Q: The target is ribosome-binding factor A, a bacterial protein. The structures and the changes in binding discussed here are all computed; none has been measured.
Target sequence: MSKRSEKIAETIHETVSSLLSRGLNDPRIGFVTIIAVELNEDLTLAKIFYTVIGDDNVKKNTDAGLNSAKGHIRKELGRVLTMRHIPEILFKFDKSQEYGNRIDSILREIGTVRDGDDTENNH
Starting binder sequence: SEEEKREIARATAEINEYFAIIESLPMSKEEELSFKALQKALKESKGDLGLVAFILDNAEQLANRVAREAAAQ

Backbone model:
Amino acid sequence: MSKRSEKIAETIHETVSSLLSRGLNDPRIGFVTIIAVELNEDLTLAKIFYTVIGDDNVKKNTDAGLNSAKGHIRKELGRVLTMRHIPEILFKFDKSQEYGNRIDSILREIGTVRDGDDTENNH
Amino acid sequence: SEEEKREIARATAEINEYFAIIESLPMSKEEELSFKALQKALKESKGDLGLVAFILDNAEQLANRVAREAAAQ
């Protein structure tokens, strides 16, 4: 993989992680951790692998919120990347992430994550 | 390794700083459950640097969310 491709992927990782840490102001998005960014060779597509803690509804709502935020994320990437064309973004949930699974087990142990109700709580 | 132990200690101190912020502010039920889960995960981490780093990231996100909500009041 090229040195430029790796550097762009690192910048995407850092920028997206920073945006999530500051909050994207979308209540559908849970607590997301960016695992990896894979940029294709022609620099047109960035796959952003992530995990999120929560039940299947939290995971579904997070996927929807992240995809809805793509335009905003690409705009912010345009501010930091020195590219003529910013790559298209594809969010991919990393189902195998063991740390997220461990936290999910603890959540089930200490409380209830209900379909719809918890994600609609006042913010 | 000695370097890993130092990293765990630094990360744990940062987590506890975020936990103090979170605990000082109002939380939704979902946020309270997430906070309790992170606290328990840290207590049970047993020197797993990867898990501690994962907890730190989530503690920061939770602290920022709770602080934004309080400022919006």
Take G to K at position 50, at the start of the binder's third helix. Is this mutant worse at binding the target than the current lead, which for now is the starting design?

A: Yes, it is predicted to be worse, so the starting design remains the current lead. The edit swaps the smallest residue for a long, positively charged one. Added bulk or charge may be unwelcome there, but neither design has a pose reliable enough to show what position 50 faces.

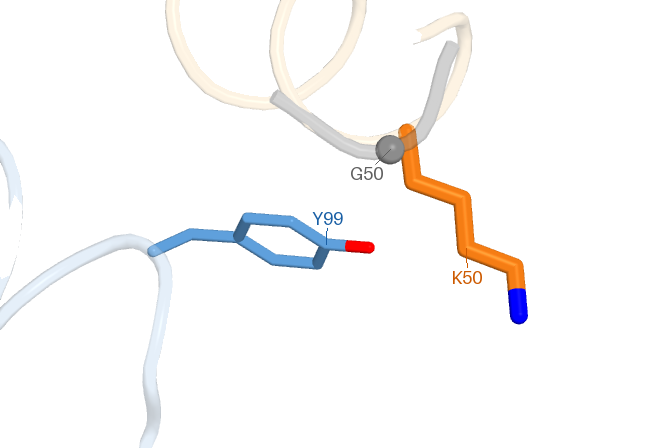
Close-up of G to K at position 50, with the old side chain in gray, the new one in orange and target residue Y99 in blue. Only one of the repeated predictions is pictured each time, with dashes for its possible hydrogen bonds; a bond that most other predictions lack is treated as absent in the text.

Q: Next come two edits in the third helix: F to V at position 54 and Q to F at position 61. Would the pair be a gain or a loss for binding?

A: A loss, by prediction, and the current lead stays. One edit removes an aromatic ring and the other adds one. The modelled poses are too uncertain to assign contacts, and this mutant alone can't say which edit does the harm.

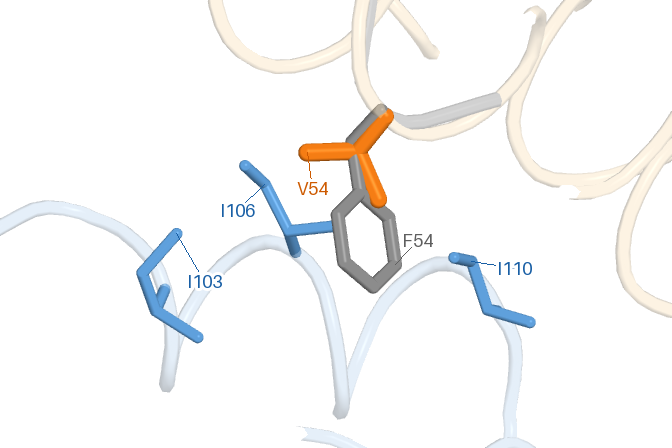
Close-up of F to V at position 54, with target residues I103, I106 and I110.

Q: Does A to G at position 41, in the second helix, make the binder stickier to the target?

A: No, less sticky, according to the prediction, and the edit is dropped. It removes only a methyl group. No dependable interface is modelled for either version, so the contacts leave this loss unexplained.

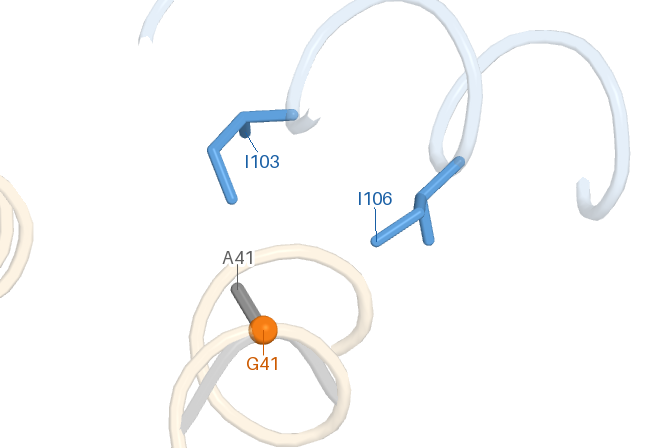
Close-up of A to G at position 41, with target residues I103 and I106.

Q: Position 48 lies in the loop before the third helix. Is the D to N mutant worse at binding than the current lead?

A: Yes, it is predicted to be worse, and D48 is kept. The two side chains are nearly the same size, but the edit removes a negative charge. That suggests the charge matters, though without a trustworthy pose its partner on the target can't be named.

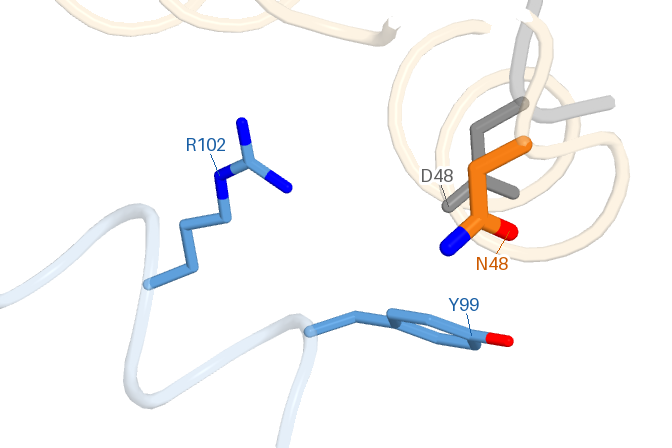
Close-up of D to N at position 48, with target residues Y99 and R102.

Q: Now F to V at position 54 by itself, without the change at 61. Would it be a gain or a loss?

A: A loss, again by prediction, so F54 stays in the current lead. This isolates the edit: trading the phenylalanine for valine is enough to weaken predicted binding. The likely reason is that valine is smaller and has no aromatic ring. What Q61F contributes to the earlier pair remains unknown.

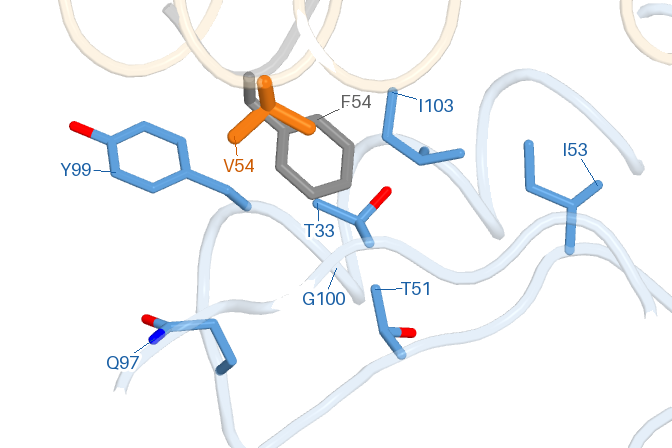
Close-up of F to V at position 54, with target residues T33, T51, I53, Q97, Y99, G100 and I103.

Q: Three edits in the second helix come together: L to I at position 33, K to Y at 36 and K to Y at 40. Do they make the binder stickier?

A: No, less sticky, the prediction says, and none is carried forward. The mutant gives up two positive charges for two aromatic rings and reshapes one greasy side chain. The blame can't be divided among the three, and the uncertain pose offers no contacts to help.

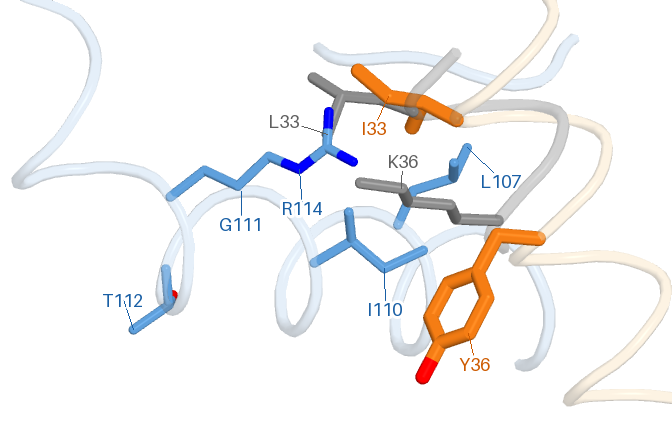
Close-up of L to I at position 33 and K to Y at position 36, with target residues L107, I110, G111, T112 and R114.

Q: Another second-helix trio: K to R at position 29, E to L at 31 and L to K at 38. Is this mutant worse than the current lead?

A: Yes, it is predicted to be worse, and the lead is unchanged. K29R keeps its charge, E31L turns an acid greasy, and L38K does the reverse, putting a charge where a greasy residue was. That last swap would hurt if L38 is buried against the target, but no reliable pose confirms it, and the edits are not separated.

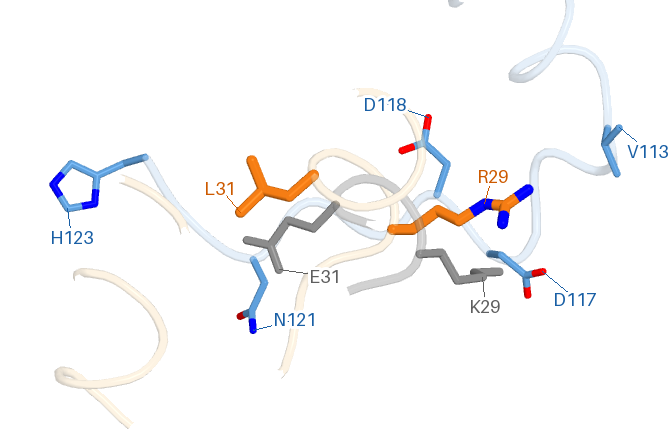
Close-up of K to R at position 29 and E to L at position 31, with target residues V113, D117, D118, N121 and H123.

Q: Would L to Y at position 51, near the start of the third helix, be a gain or a loss?

A: A gain, by prediction, and Y51 enters the current lead. The starting design offered no dependable contacts here, whereas the mutant's tyrosine is modelled lying against the target's Y99, R102 and I103. An aromatic ring with a polar end plausibly suits that mix of aromatic, charged and greasy neighbors better than leucine does.

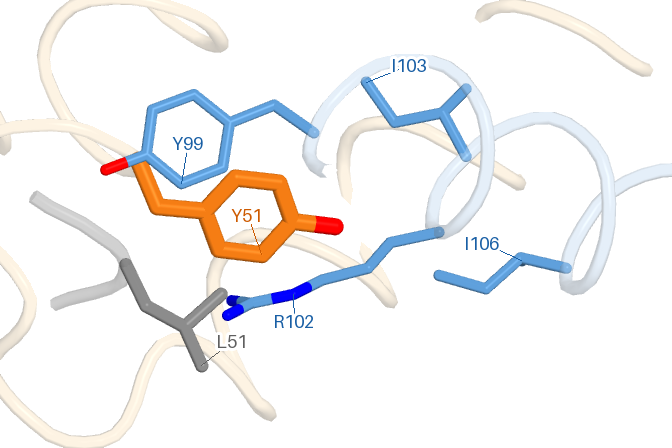
Close-up of L to Y at position 51, with target residues Y99, R102, I103 and I106.

Q: Two edits now go onto that lead: K to G at position 36 in the second helix and L to I at position 62 in the third. Do they make the binder stickier?

A: Yes, much stickier, by prediction, and both are carried forward. K36 sat near the target's R114, positive beside positive; G36 only grazes I110 and R114. L62 had no lasting contact, while I62 rests against F31. The binder also shifts, and F54 gains T33, T51 and I53 while giving up S96. Relief of the charge clash is a reasonable inference, but the two edits are not separated.

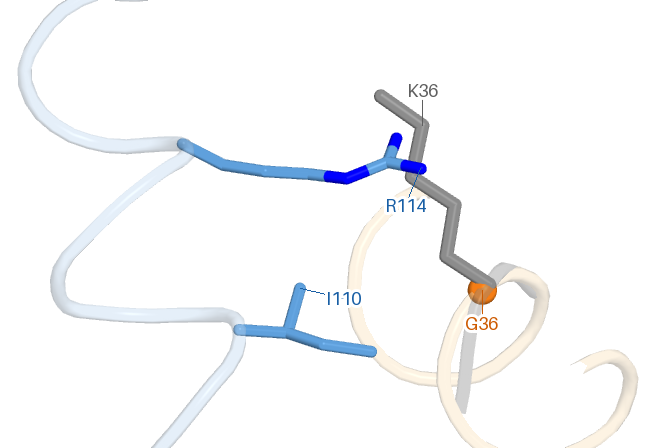
Close-up of K to G at position 36, with target residues I110 and R114.

Q: Is the E to L mutant at position 44, late in the second helix, worse than the current lead?

A: No, it is predicted to be equivalent, and E44 is kept. Either side chain makes only slight contact with the target's I106. A position so lightly engaged probably has little influence, even when an acid becomes a greasy residue.

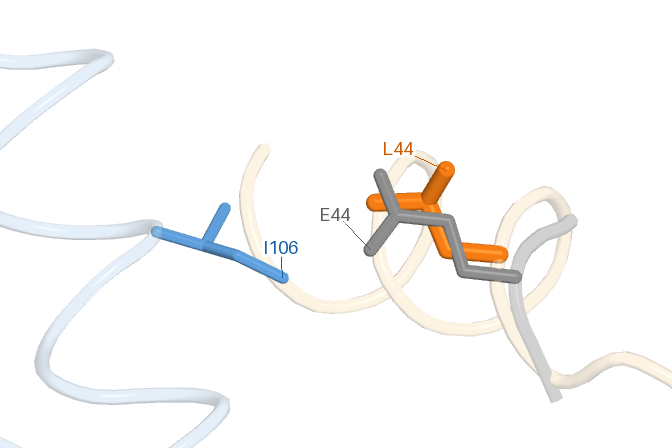
Close-up of E to L at position 44, with target residue I106.

Q: D to N at position 57 falls in the middle of the third helix. Gain or loss?

A: A gain, by prediction, and N57 joins the current lead. The aspartate hydrogen-bonds to the target's T33, and so does the asparagine, so the listed contact doesn't account for the improvement. What does change is the charge: a neutral side chain may be more comfortable here while keeping the same bond.

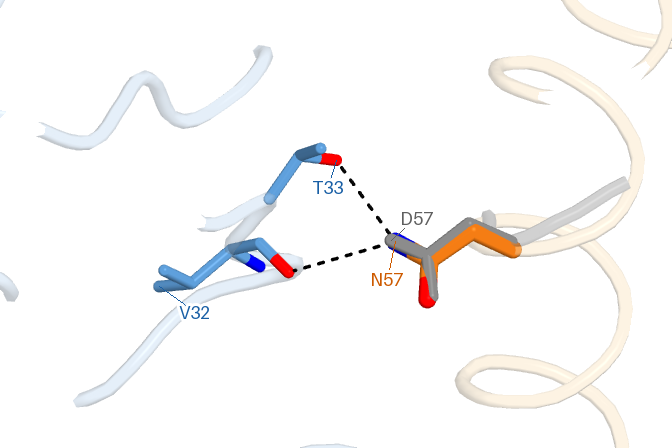
Close-up of D to N at position 57, with target residues V32 and T33.

Q: Three edits are spread along the chain: S to G at position 1, E to N at 30 and G to K at 50. Do they make the binder stickier?

A: No, far less sticky, by prediction, and all three are dropped. In the current lead S1 has no lasting contact, E30 grazes the target's V58 and G50 grazes Y99. The mutant has no pose firm enough to compare. G50K also lost on its own in the starting design, which puts it under suspicion, but this trio doesn't isolate it.

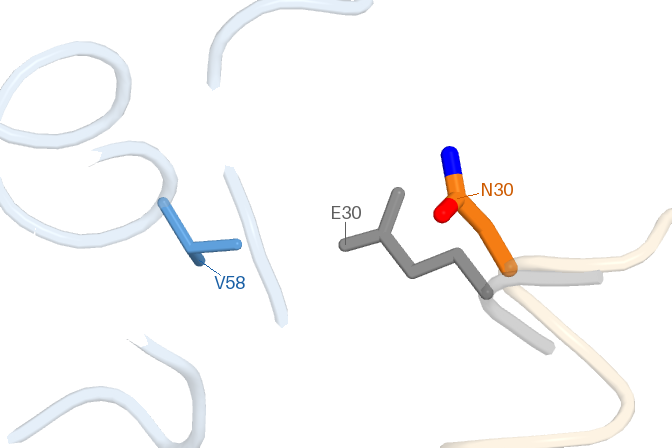
Close-up of E to N at position 30, with target residue V58.

Q: E to N at position 30 returns, now with A to G at position 41 and N to V at position 58 in the third helix. Is this mutant worse than the current lead?

A: No, it is predicted to be better, and all three edits are carried forward. The binder's N58 had loose contact with the target's F31, T33 and I53; its replacement, V58, sits firmly against F31. Greasy against aromatic is a sensible match, so this may help. N30 lightly touches F31 and the target's own V58, while G41 keeps the faint contacts A41 had with I103 and I106. Elsewhere L38 gains I103 and L33 loses I110. A41G lost when tried alone in the starting design, so its share here is unclear.

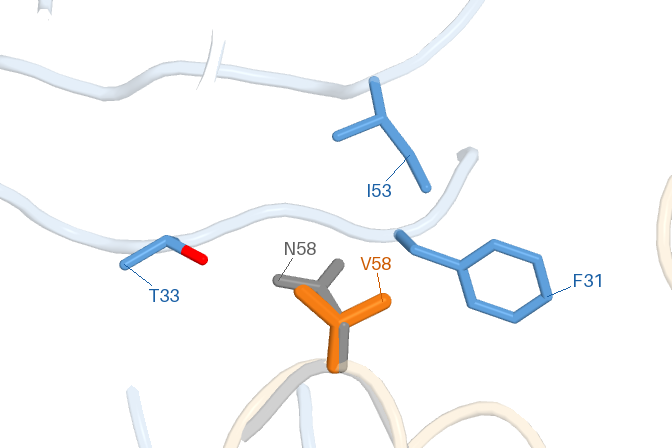
Close-up of N to V at position 58, with target residues F31, T33 and I53.

Q: Would L to H at position 33 together with I to L at position 62 be a gain or a loss?

A: A loss, by prediction, so L33 and I62 stay. The edited residues still find partners: H33 touches I110 as well as R114, and L62 still meets F31. The losses are among their neighbors. S34 leaves F31, L38 leaves I103, and R65 no longer hydrogen-bonds to the backbone of G30, though N57 gains a bond to the backbone of V32. Those losses fit the result, but can't be traced to one edit.

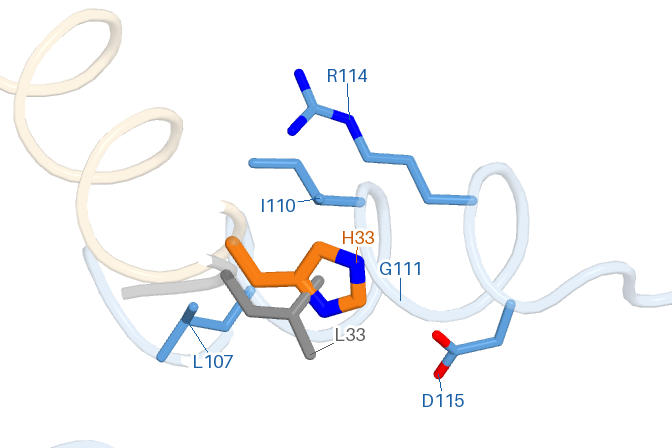
Close-up of L to H at position 33, with target residues L107, I110, G111, R114 and D115.

Q: Three edits again: G to M at position 41, F to H at 54 and N to Q at 64, near the end of the third helix. Do they make the binder stickier?

A: No, far less sticky, by prediction, and the lead holds. The binder takes up a different pose. H54 gains hydrogen bonds to T33 and the backbone of F31, but gives up F54's contacts with Y99, G100 and I103. M41 brushes V32 and T33 instead of I103 and I106, and Q64 loses N64's hydrogen bond to the backbone of S21. Polar histidine is probably a poor stand-in for greasy phenylalanine, though the three effects are tangled.

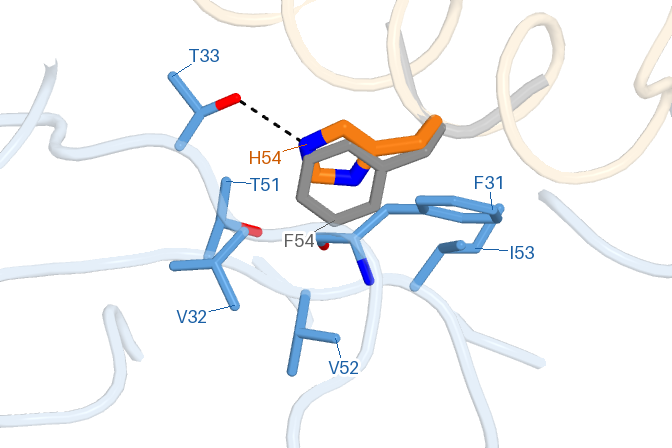
Close-up of F to H at position 54, with target residues F31, V32, T33, T51, V52 and I53.

Q: Is the mutant with N to Q at position 30 and N to E at position 64 worse than the current lead?

A: Yes, far worse, by prediction, and both asparagines stay. The pose shifts, and Q30 finds new partners on the target: E10, H13 and the backbone of V37. E64, like Q64 before it, lacks the hydrogen bond to the backbone of S21. Both replacements are longer than asparagine, so length may be the problem at 64, but neither was tested alone.

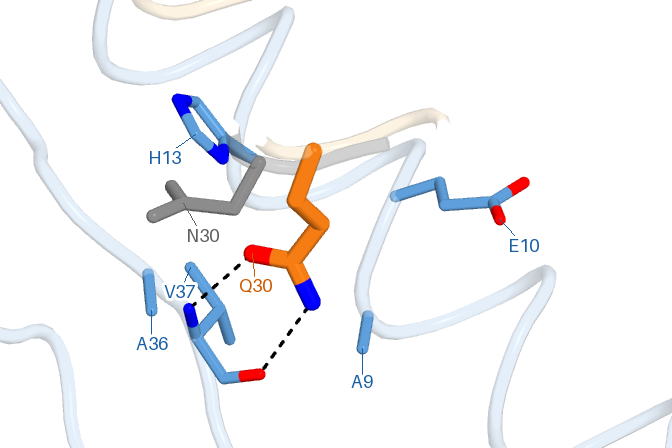
Close-up of N to Q at position 30, with target residues A9, E10, H13, A36 and V37.

Q: Would G to L at position 41, on its own, be a gain or a loss?

A: A large loss, by prediction, and G41 stays. The leucine makes more contact than glycine did, resting against R102, I103 and I106. A37 also reaches I103, E44 forms a salt bridge with R102, and Y51 hydrogen-bonds to E98. In exchange, L38 loses I103 and D48 loses both its hydrogen bond to Y99 and its contact with that ring. Perhaps the added bulk disturbs a fit that was already good.

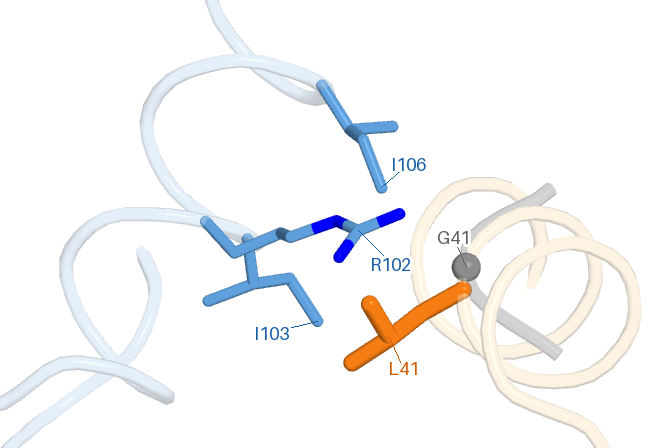
Close-up of G to L at position 41, with target residues R102, I103 and I106.

Q: Which design is the overall best, and what does it carry?

A: It is the mutant that brought in N30, G41 and V58, on top of Y51, G36, I62 and N57. It is predicted to bind far better than the starting design, with a confidently modelled interface.
Final binder sequence: SEEEKREIARATAEINEYFAIIESLPMSKNEELSFGALQKGLKESKGDLGYVAFILNVAEQIANRVAREAAAQ

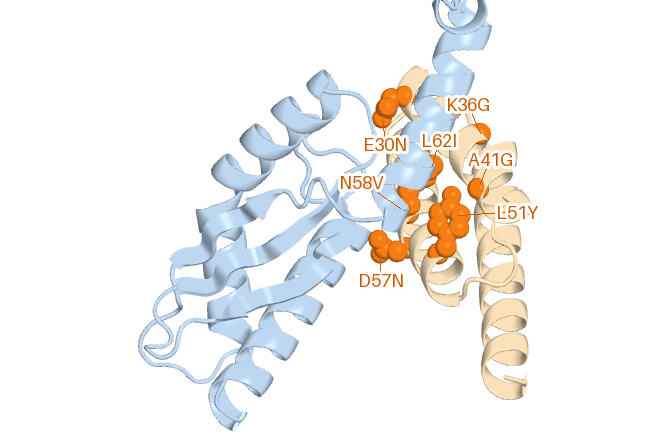
The whole final complex, with the target in pale blue, the binder in pale orange and the side chains that differ from the start as orange spheres.

Q: What does this target want from a binder?

A: The predictions favor a third helix that carries most of the interface. Position 54 wants phenylalanine, set among T33, T51, I53, Y99, G100 and I103; valine loses alone, and histidine loses in company. Position 51 favors tyrosine over leucine, against Y99, R102 and I103. Position 57 favors neutral asparagine over aspartate, bonded to T33.

The target's F31 wants greasy cover, which V58 and I62 supply, although both arrived with other edits. Position 64 seems to need asparagine for the backbone of S21, since longer Q and E both appear in much weaker mutants. R65 and R68 add hydrogen bonds to the backbone of the loop and helix around I29, G30 and R22.

On the second helix, L38 meets I103, and K40 pairs with E109. In the loop, D48 pairs with R102 and bonds to Y99; making it neutral costs predicted binding.

What to avoid is bulk at position 41, where leucine alone is a large loss, and lysine at position 50. A positive charge at 36, close to R114, also looks unwise, though that edit was never isolated. Glycine against alanine at 41 remains unsettled. More contact is not always better: the leucine at 41 gains neighbors and still loses.